User: The target is polyhydroxyalkanoic acid synthase from Myxococcota.

Target sequence: MRHVVKHGLNQELAKKATLKAWEAYQERFAEYSPSATWVSDTRADVSFRVKGVTLKGALELEPGGVGLELEVPFLFRPFKKIAISKIEEEIRKWVAKAEKGEL

Starting antibody Fv: VH: QVQLVQSGPEVKKPGASVKVSCKASGYTSPIYRYSWVRQAPGQGLEWLGWIFEFLDSINYAQKFQGRVTMTTDTSTSTASMELRSLRSDDTAVYYCARVEVRYSGGGYSPYTRPIVPWGQGTLVTVSS VL: DIQMTQSPVSLSASVGDRVTITCRASQSIDDDLNWYQQKPGRAPKLLIYYASRRATGGPSRFSGRGSETEFSLTISSLQPEDFATYYCQQNYDLTLTFGQGTKLEIK

Predicted complex (target, then binder):
């Protein structure tokens, strides 16, 4: 499942906003040990740990948007919408700050 | 591999309560979720709620909010559902179902194809 | 609550037939749809999850498709053991509602 947060930023600023969003997300949800590994200038593999279970996803910097993909296993599927919304909330916050020139 | 065995049939009068239990046996995962579903005679399946103790989350269908309580007891591998203030239209077979994280070579993997065992069902008859 | 509407309510078919039943959601549920098979006097059995993926023990003649609000279950070549009632269930939100069921009778 793929979700995109749209923005009017150039790619450099979009990446900075996304990094800030992820740092804020990591602090807010530290109990899940969220981590990100950038595999290219535009893509990060992300992971979460919930009591010894590793869950996976990705962030993608696209022209005009930040893409989010989560692999939500069957057991956790009823929480997919909530989990995605928490990540998107931080991305939208920092994209908005960047659009105002506040990074 | 996980087998769910439910408590036996119950006959109740209107206004009473019933508690149905569901015991898991065989190899069990520490990460699981229970759902309760009922089926009135000749009718379809109706979801009552689920309990996901791993995340401290319980959710009941709106129709049953205030009348149902779901619990788990990890030490006995038993899930329970209590339905209060029974009415004749609560006559149904009550099922438990369990979703769990499966063991897959050296660890628990949430991405394996799910197996969703169901209990055999418990007939609850509410009659005056 | 998300309402799930199945069609038809019942249907009769012969062994070997290709059968399709449908399920419509009252709102988009992405691909968060399960199909269950229930034989008389038995507990339901999960056949399909995520609209199109076969569960453990699901025969390959069963296939699911669809997304958003429109879904279908197809049996490519009906067998005598497929006489059952079929239920769709959404798991998009926390309420996990079922469709009303489709009874498949074999002539």
């Amino acid at each position: 499942m793929r979700h995109v947060v749209k923005h009017g930023l150039n790619q450099e600023l979009a990446k900075k906003a996304t990094l800030k969003a992820w740092e804020a997300y990591q602090e807010r949800f530290a109990e899940y040990s969220p981590s990100a590994t950038w595999v290219s200038d535009t893509r990060a593999d992300v992971s979460f740990r919930v009591k010894g279970v590793t869950l996976k996803g990705a962030l993608e910097l696209e022209p005009g948007g930040v893409g989010l993909e989560l692999e939500v296993p069957f057991l956790f599927r009823p929480f997919k919408k909530i989990a995605i919304s928490k990540i998107e909330e931080e991305i939208r916050k920092w994209v908005a700050k960047a659009e105002k020139g506040e990074l | 591999q996980v087998q769910l065995v439910q408590s036996g049939p119950e006959v109740k009068k209107p206004g009473a309560s019933v508690k149905v239990s569901c015991k898991a046996s065989g190899y069990t995962s520490p990460i699981y979720r229970y759902s309760w579903v009922r089926q009135a005679p000749g009718q379809g399946l109706e979801w009552l709620g689920w309990i996901f103790e791993f995340l401290d989350s319980i959710n009941y269908a709106q129709k049953f909010q205030g009348r149902v309580t779901m619990t788990t007891d990890t030490s006995t591998s038993t899930a329970s559902m209590e339905l209060r203030s029974l009415r004749s239209d609560d006559t149904a077979v009550y099922y438990c179902a369990r979703v769990e994280v499966r063991y897959s070579g050296g660890g628990y993997s949430p991405y394996t194809r799910p197996i969703v065992p169901w209990g055999q069902g418990t007939l609850v008859t509410v009659s005056s | 609550d998300i309402q799930m509407t199945q069609s038809p309510v019942s249907l009769s078919a012969s062994v070997g037939d290709r059968v399709t039943i449908t399920c419509r959601a009252s709102q988009s549920i992405d691909d968060d749809l399960n199909w269950y098979q229930q034989k008389p006097g038995r507990a339901p059995k999960l056949l399909i999850y995520y609209a199109s993926r076969r569960a453990t023990g699901g025969p390959s003649r069963f296939s699911g498709r669809g997304s958003e609000t429109e879904f279908s279950l197809t049996i490519s070549s009906l067998q005598p053991e497929d006489f059952a009632t079929y239920y769709c269930q959404q798991n998009y939100d926390l309420t996990l509602t079922f469709g009303q069921g489709t009874k498949l009778e074999i002539k």

How does this design sit?

Advisor: All structures and binding changes here are computed, and none is confirmed by measurement. Numbering is sequential along each chain. Binder residues are marked VH or VL; all others are the target's.

The Fv covers a helical stretch from Phe74 to Ile82. VH meets its hydrophobic side chains, including Leu75, Phe76 and Phe79, and both chains surround Phe74. VL Asp30, Asp31 and Asp32 face the target's positive Arg77 and Lys80. This design is the initial template.

User: Should I prioritize VH Phe52 to Gly with VL Tyr49 to Asp?

Advisor: VH Phe52 lies against Leu75, Phe76 and Phe79, and VL Tyr49 against Phe74. Deprioritize this variant; predicted binding falls sharply. No reliable pose emerges. Both replacements remove rings from hydrophobic contacts, so either could be responsible.

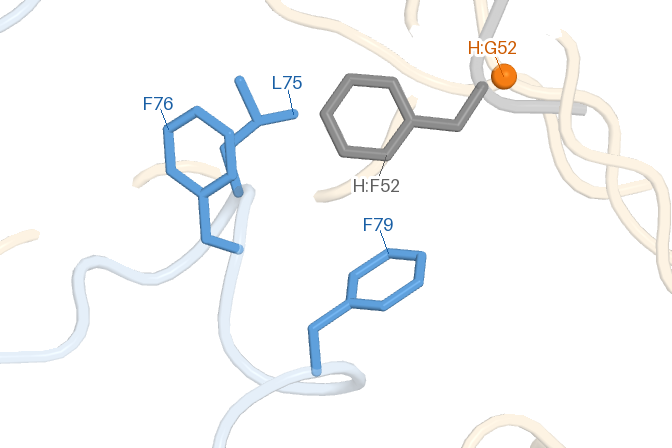
VH Phe52 to Gly on the template's pose, with the old side chain gray, the new residue orange, and target Leu75, Phe76 and Phe79 blue. Dashes in these pictures mark polar contacts in a single prediction; some don't hold up in repeat predictions, and the text doesn't count them.

User: What happens with VH Glu100 to Asp and VL Tyr92 to Trp?

Advisor: VH Glu100 grazes Leu75, and VL Tyr92 touches Lys81. Binding probably stays level. The aspartate makes no lasting contact, while the tryptophan spans Lys80 and Lys81, apparently doing much the same job as tyrosine.

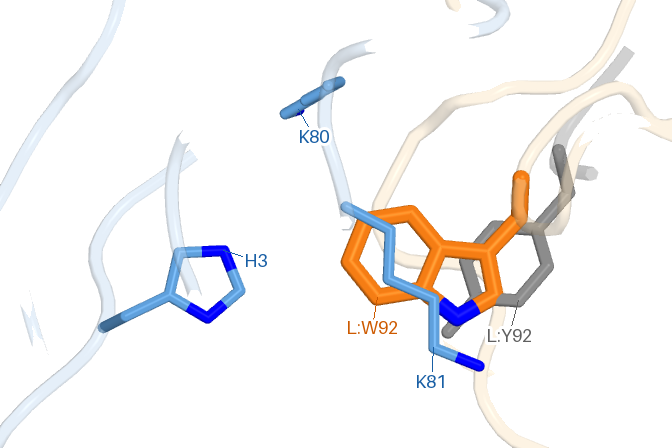
VL Tyr92 to Trp, with target His3, Lys80 and Lys81.

User: Is binding enhanced by VH Ser57 to Asp with VL Leu94 to Val?

Advisor: Both original residues touch Phe79, and VL Leu94 also meets Pro78 and Ile82. Predicted binding is greatly diminished, with no dependable pose. Valine may be too short for this patch, or a charge beside Phe79 may be costly.

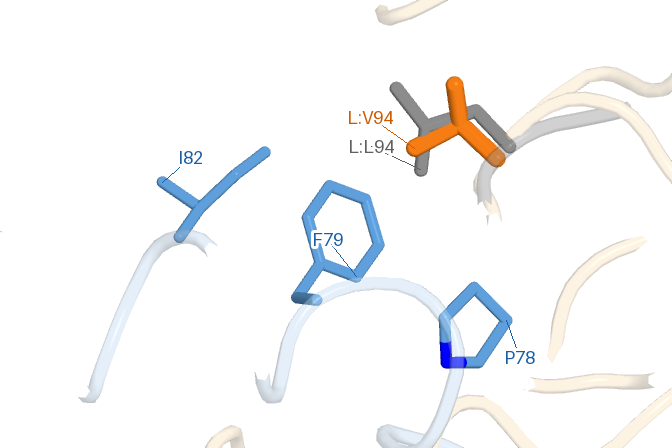
VL Leu94 to Val on the template's pose, with target Pro78, Phe79 and Ile82.

User: Does binding rise after VH Tyr32 to Val and VH Pro114 to Asn?

Advisor: VH Tyr32 brushes Leu75, and VH Pro114 rests on Phe74. No, predicted binding falls. Valine still brushes Leu75, but asparagine leaves Phe74, and VH Tyr111 loses some contacts. Proline may supply both a nonpolar surface and loop stiffness.

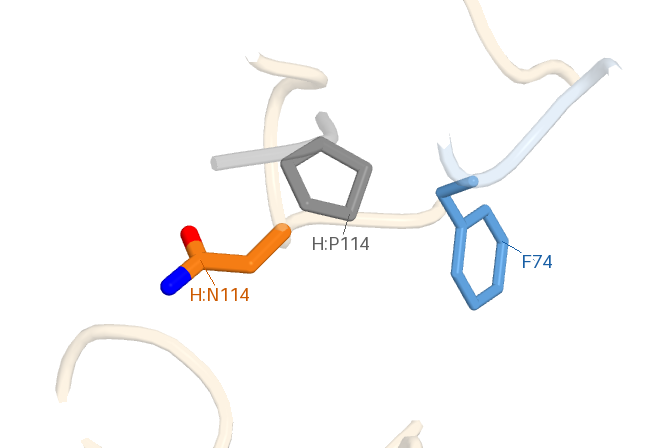
VH Pro114 to Asn, with target Phe74.

User: What's the verdict on VH Tyr32 to Leu with VH Tyr111 to Arg?

Advisor: VH Tyr32 skims Leu75. VH Tyr111 contacts target Leu55, Glu71 and Pro73 and hydrogen-bonds to the backbone of Lys56 and Glu71. The prediction is unfavorable: much weaker binding. No pose is trustworthy, but arginine may be a poor substitute for the ring's packing.

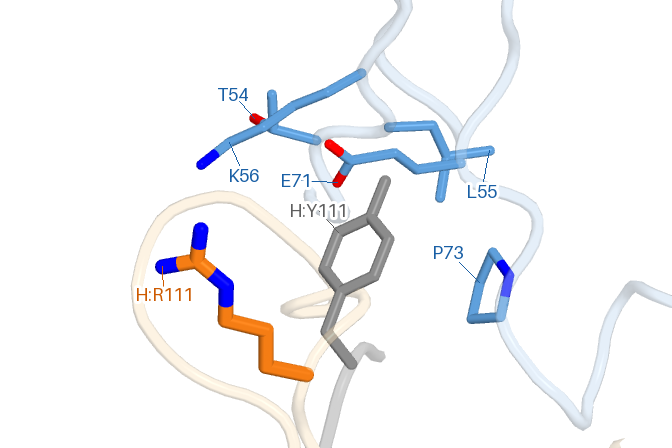
VH Tyr111 to Arg on the template's pose, with target Leu55, Lys56, Glu71 and Pro73.

User: Does VH Phe52 to Ile with VL Asp32 to Ala strengthen the hold?

Advisor: VH Phe52 sits among Leu75, Phe76 and Phe79, while VL Asp32 forms salt bridges with Arg77 and Lys80. No, modelled binding gets far weaker, and the pose is uncertain. Lost aromatic packing, lost charge pairing or both could explain it.

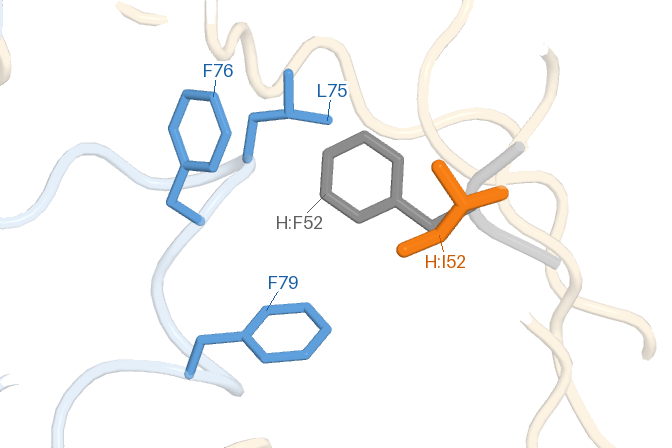
VH Phe52 to Ile on the template's pose, with target Leu75, Phe76 and Phe79.

User: Should I prioritize VH Tyr111 to Arg with VL Tyr50 to Lys?

Advisor: VH Tyr111 binds around Glu71. VL Tyr50 lies against Phe74 and Arg77, hydrogen-bonding to Arg77 and the backbone of Val72 and Phe74. Deprioritize it; predicted binding falls steeply, leaving no reliable pose. Both rings are gone, and lysine may repel Arg77.

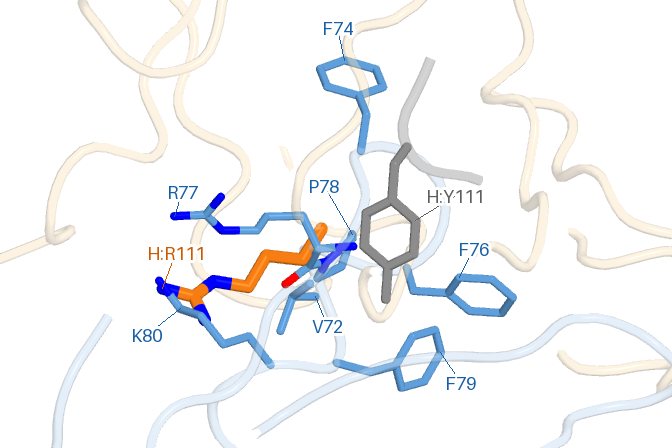
VH Tyr111 to Arg on the template's pose, with target residues including Val72, Phe74 and Arg77.

User: What happens with VL Asp31 to Trp and VL Asp32 to Gln?

Advisor: Both aspartates pair with Arg77, and VL Asp32 also with Lys80. Binding probably deteriorates severely. No convincing pose forms, plausibly because neutral side chains cannot keep those salt bridges.

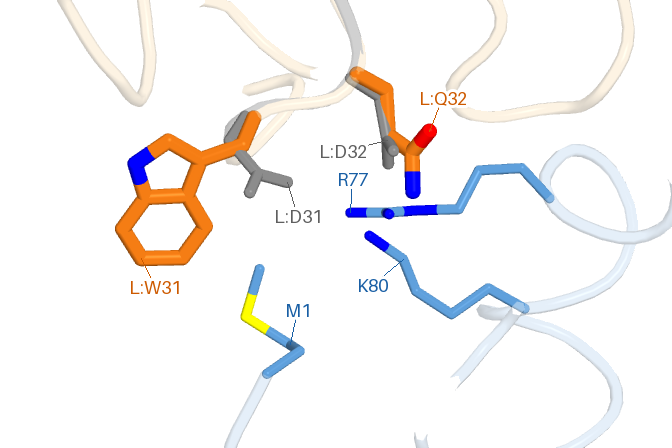
VL Asp31 to Trp and VL Asp32 to Gln on the template's pose, with target Met1, Arg77 and Lys80.

User: Is binding enhanced by VL Asn34 to Trp with VL Tyr50 to Asp?

Advisor: Both original residues touch Phe74, and VL Tyr50 also hydrogen-bonds to Arg77 and the target backbone. Predicted binding is essentially unaltered. Tryptophan keeps the Phe74 contact, and aspartate forms a salt bridge with Arg77 that may offset the lost hydrogen bonds.

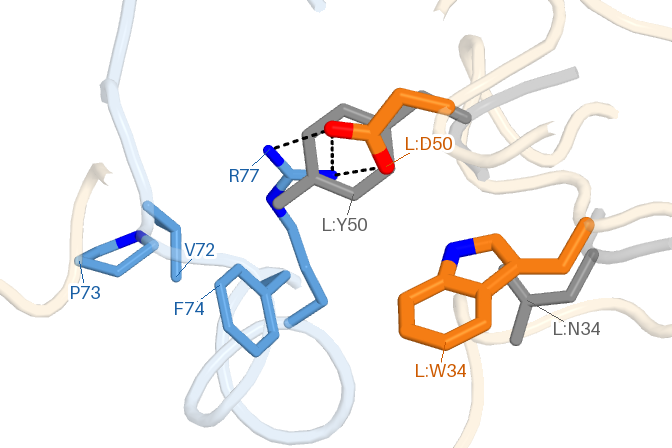
VL Asn34 to Trp and VL Tyr50 to Asp, with target Val72, Pro73, Phe74 and Arg77.

User: Does binding rise after VH Leu55 to Trp and VH Pro110 to Val?

Advisor: VH Leu55 touches Phe76 and Phe79; VH Pro110 touches Val53 and Pro73. No, computed binding falls. Those contacts persist, while tryptophan adds Val50 and valine adds Phe76, so the contacts do not explain the decline.

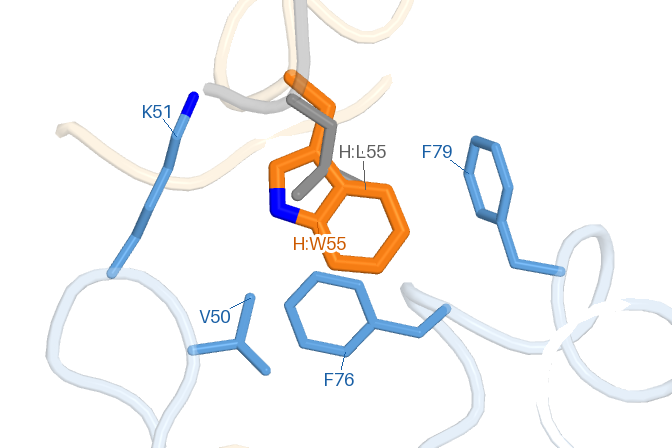
VH Leu55 to Trp, with target Val50, Lys51, Phe76 and Phe79.

User: What's the verdict on VH Ile31 to Phe with VH Tyr111 to Thr?

Advisor: VH Ile31 grazes Val53 and Leu75, while VH Tyr111 reaches target Leu55, Lys56, Glu71 and Pro73. Unfavorable: weaker binding is expected. Phenylalanine settles on Val53, but threonine has no stable contact, and VH Pro110 leaves Val53 and Pro73. The smaller side chain may loosen that loop's hold.

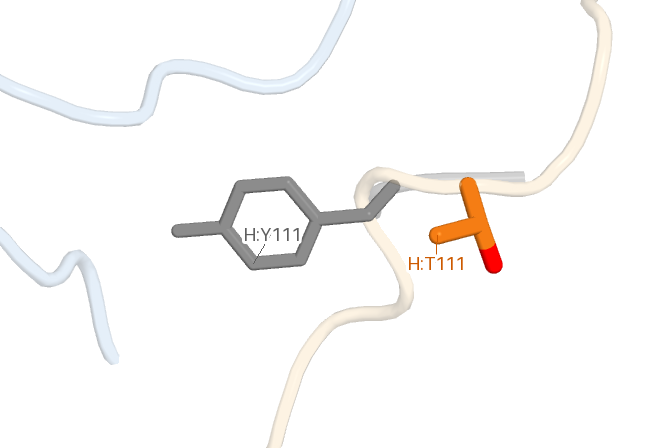
VH Tyr111 to Thr, with the template laid onto the new pose and no target residue near enough to draw.

User: Does VH Val99 to Ile with VL Tyr49 to Leu strengthen the hold?

Advisor: Both original residues contact Phe74, and VH Val99 also Leu75. No, predicted binding stays roughly where it was. The replacements keep those contacts, suggesting that other hydrophobic side chains can serve here.

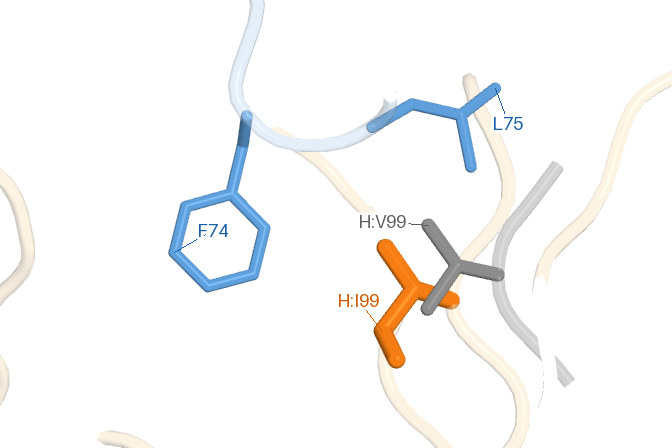
VH Val99 to Ile, with target Phe74 and Leu75.

User: Should I prioritize VH Ser57 to Phe with VH Pro110 to Glu?

Advisor: VH Ser57 touches Phe79; VH Pro110 meets Val53 and Pro73. There is no particular reason to; predicted binding is unchanged. Phenylalanine lies against Phe79, while glutamate approaches the similarly charged Glu71. Better packing and repulsion may cancel.

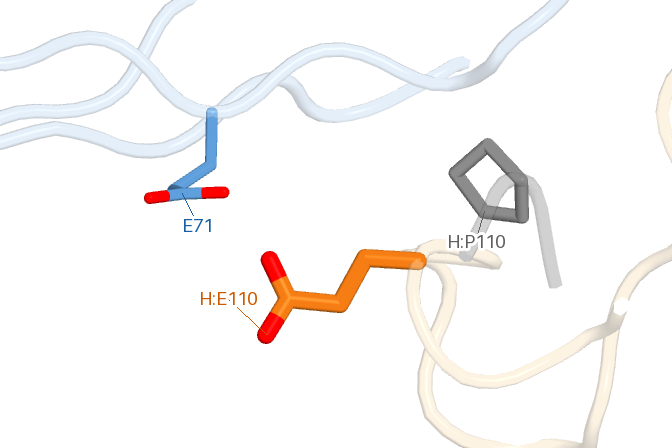
VH Pro110 to Glu and target Glu71, with the template laid onto the new pose.

User: What happens with VH Ile31 to Leu and VH Arg113 to Glu?

Advisor: VH Ile31 only brushes Val53 and Leu75, and VH Arg113 has no consistent contact. Binding probably improves, and this variant becomes the template. The leucine and VH Phe54 now rest on Val53, while the glutamate makes no lasting contact. Leucine may fit better, or added negative charge may suit this lysine- and arginine-bearing site; the effects cannot be separated.

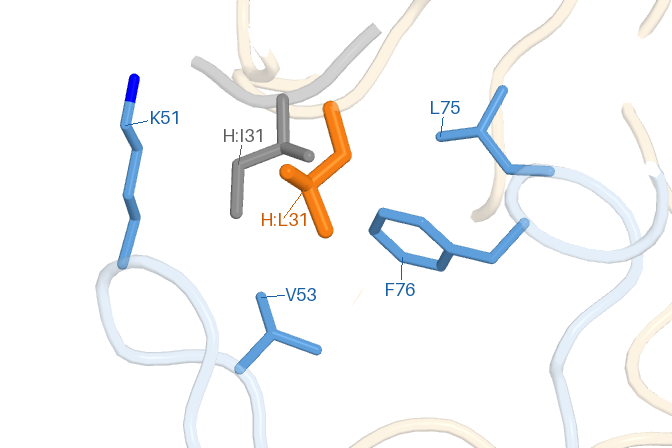
VH Ile31 to Leu, with target Lys51, Val53, Leu75 and Phe76.

User: Is binding enhanced by VH Pro110 to Leu with VH Pro114 to Phe?

Advisor: In this template, VH Pro110 touches Glu71 and VH Pro114 touches Phe74. No, predicted binding is diminished. Leucine reaches Val53, Pro73 and Phe76, and phenylalanine keeps Phe74. Those contacts do not explain the loss, though removing the prolines may slacken the loop.

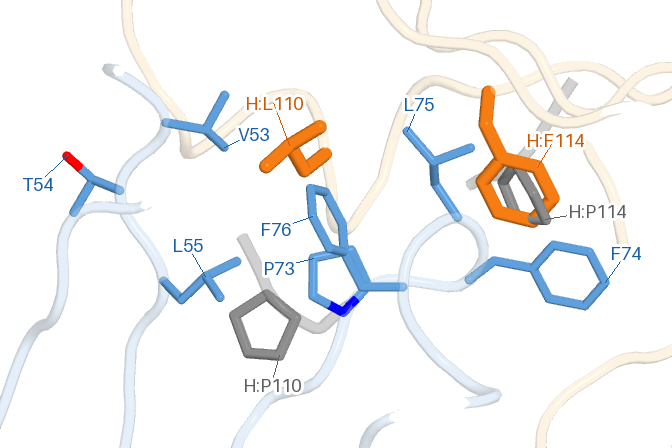
VH Pro110 to Leu and VH Pro114 to Phe near target Val53, Pro73, Phe74 and Phe76, with the template laid onto the new pose.

User: Does binding rise after VH Arg33 to Phe and VH Asp56 to Tyr?

Advisor: VH Arg33 touches Leu75 and hydrogen-bonds to its backbone; VH Asp56 pairs with Lys51. No, modelled binding stays flat. The pose shifts, putting phenylalanine on Phe76 and Phe79 and tyrosine on Glu31. New packing may compensate for the lost polar bonds.

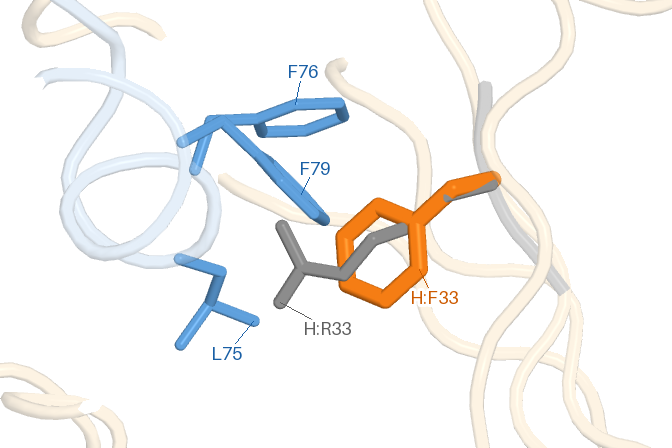
VH Arg33 to Phe near target Leu75, Phe76 and Phe79, with the template laid onto the new pose.

User: What's the verdict on VH Thr28 to Leu with VL Leu96 to Phe?

Advisor: VH Thr28 has no stable contact, and VL Leu96 just reaches Pro78. Favorable: stronger binding is predicted, and this becomes the template. Phenylalanine sits against Pro78, VH Leu31 trades Val53 for Leu75, and VH Leu28 makes no lasting contact. Aromatic rings pack well on proline, a plausible explanation, although neither replacement is tested alone.

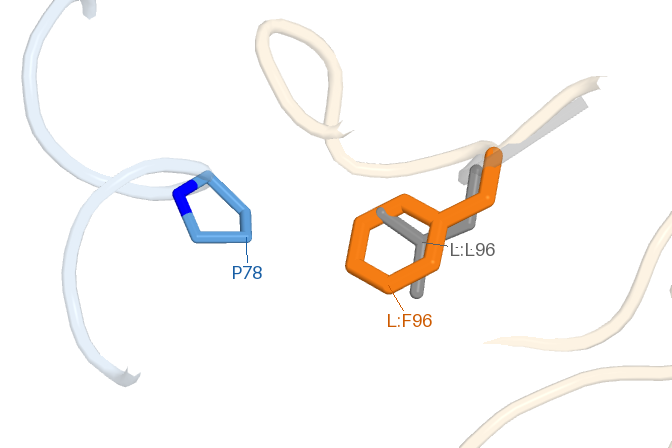
VL Leu96 to Phe, with target Pro78.

User: Which design is best overall?

Advisor: It carries VH Thr28 to Leu, VH Ile31 to Leu, VH Arg113 to Glu and VL Leu96 to Phe. Its predicted binding is far better than the start's, with moderate confidence in the interface.

Its sequence: VH: QVQLVQSGPEVKKPGASVKVSCKASGYLSPLYRYSWVRQAPGQGLEWLGWIFEFLDSINYAQKFQGRVTMTTDTSTSTASMELRSLRSDDTAVYYCARVEVRYSGGGYSPYTEPIVPWGQGTLVTVSS VL: DIQMTQSPVSLSASVGDRVTITCRASQSIDDDLNWYQQKPGRAPKLLIYYASRRATGGPSRFSGRGSETEFSLTISSLQPEDFATYYCQQNYDLTFTFGQGTKLEIK

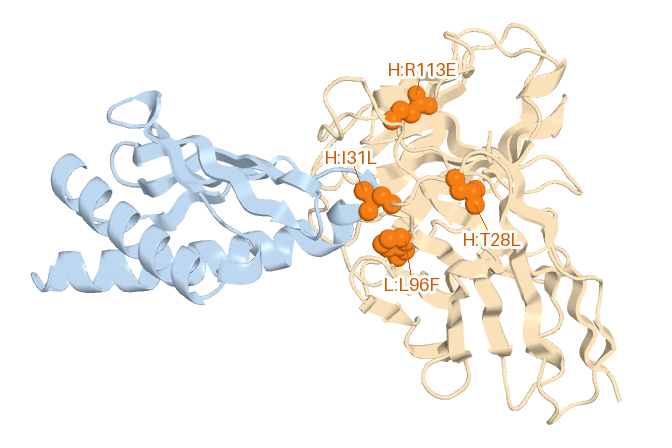
The final complex, with the target pale blue, the binder pale orange and side chains that differ from the start as orange spheres.

User: What does this target want from a binder?

Advisor: The predictions favor hydrophobic cover for the helical stretch. Aromatic VH Trp50, Phe52 and Phe54, with aliphatic VH Leu31 and Leu55, cover target Leu75, Phe76 and Phe79. VH Val99 and VH Pro114 meet Phe74, while VL Leu94 and VL Phe96 meet Pro78. They also favor acidic side chains at VL 30 to 32, facing Arg77 and Lys80.

Because replacements come in pairs, the cautions are tentative. Keep the ring at VH 52, leucine at VL 94, aspartate at VL 32 and proline at VH 114. Keep VH Tyr111 too: every variant replacing it fares worse, although it is not among the final design's main contacts. Avoid putting charge against Phe74 or Phe79, or positive charge beside Arg77. Extra bulk that adds contacts does not by itself predict stronger binding.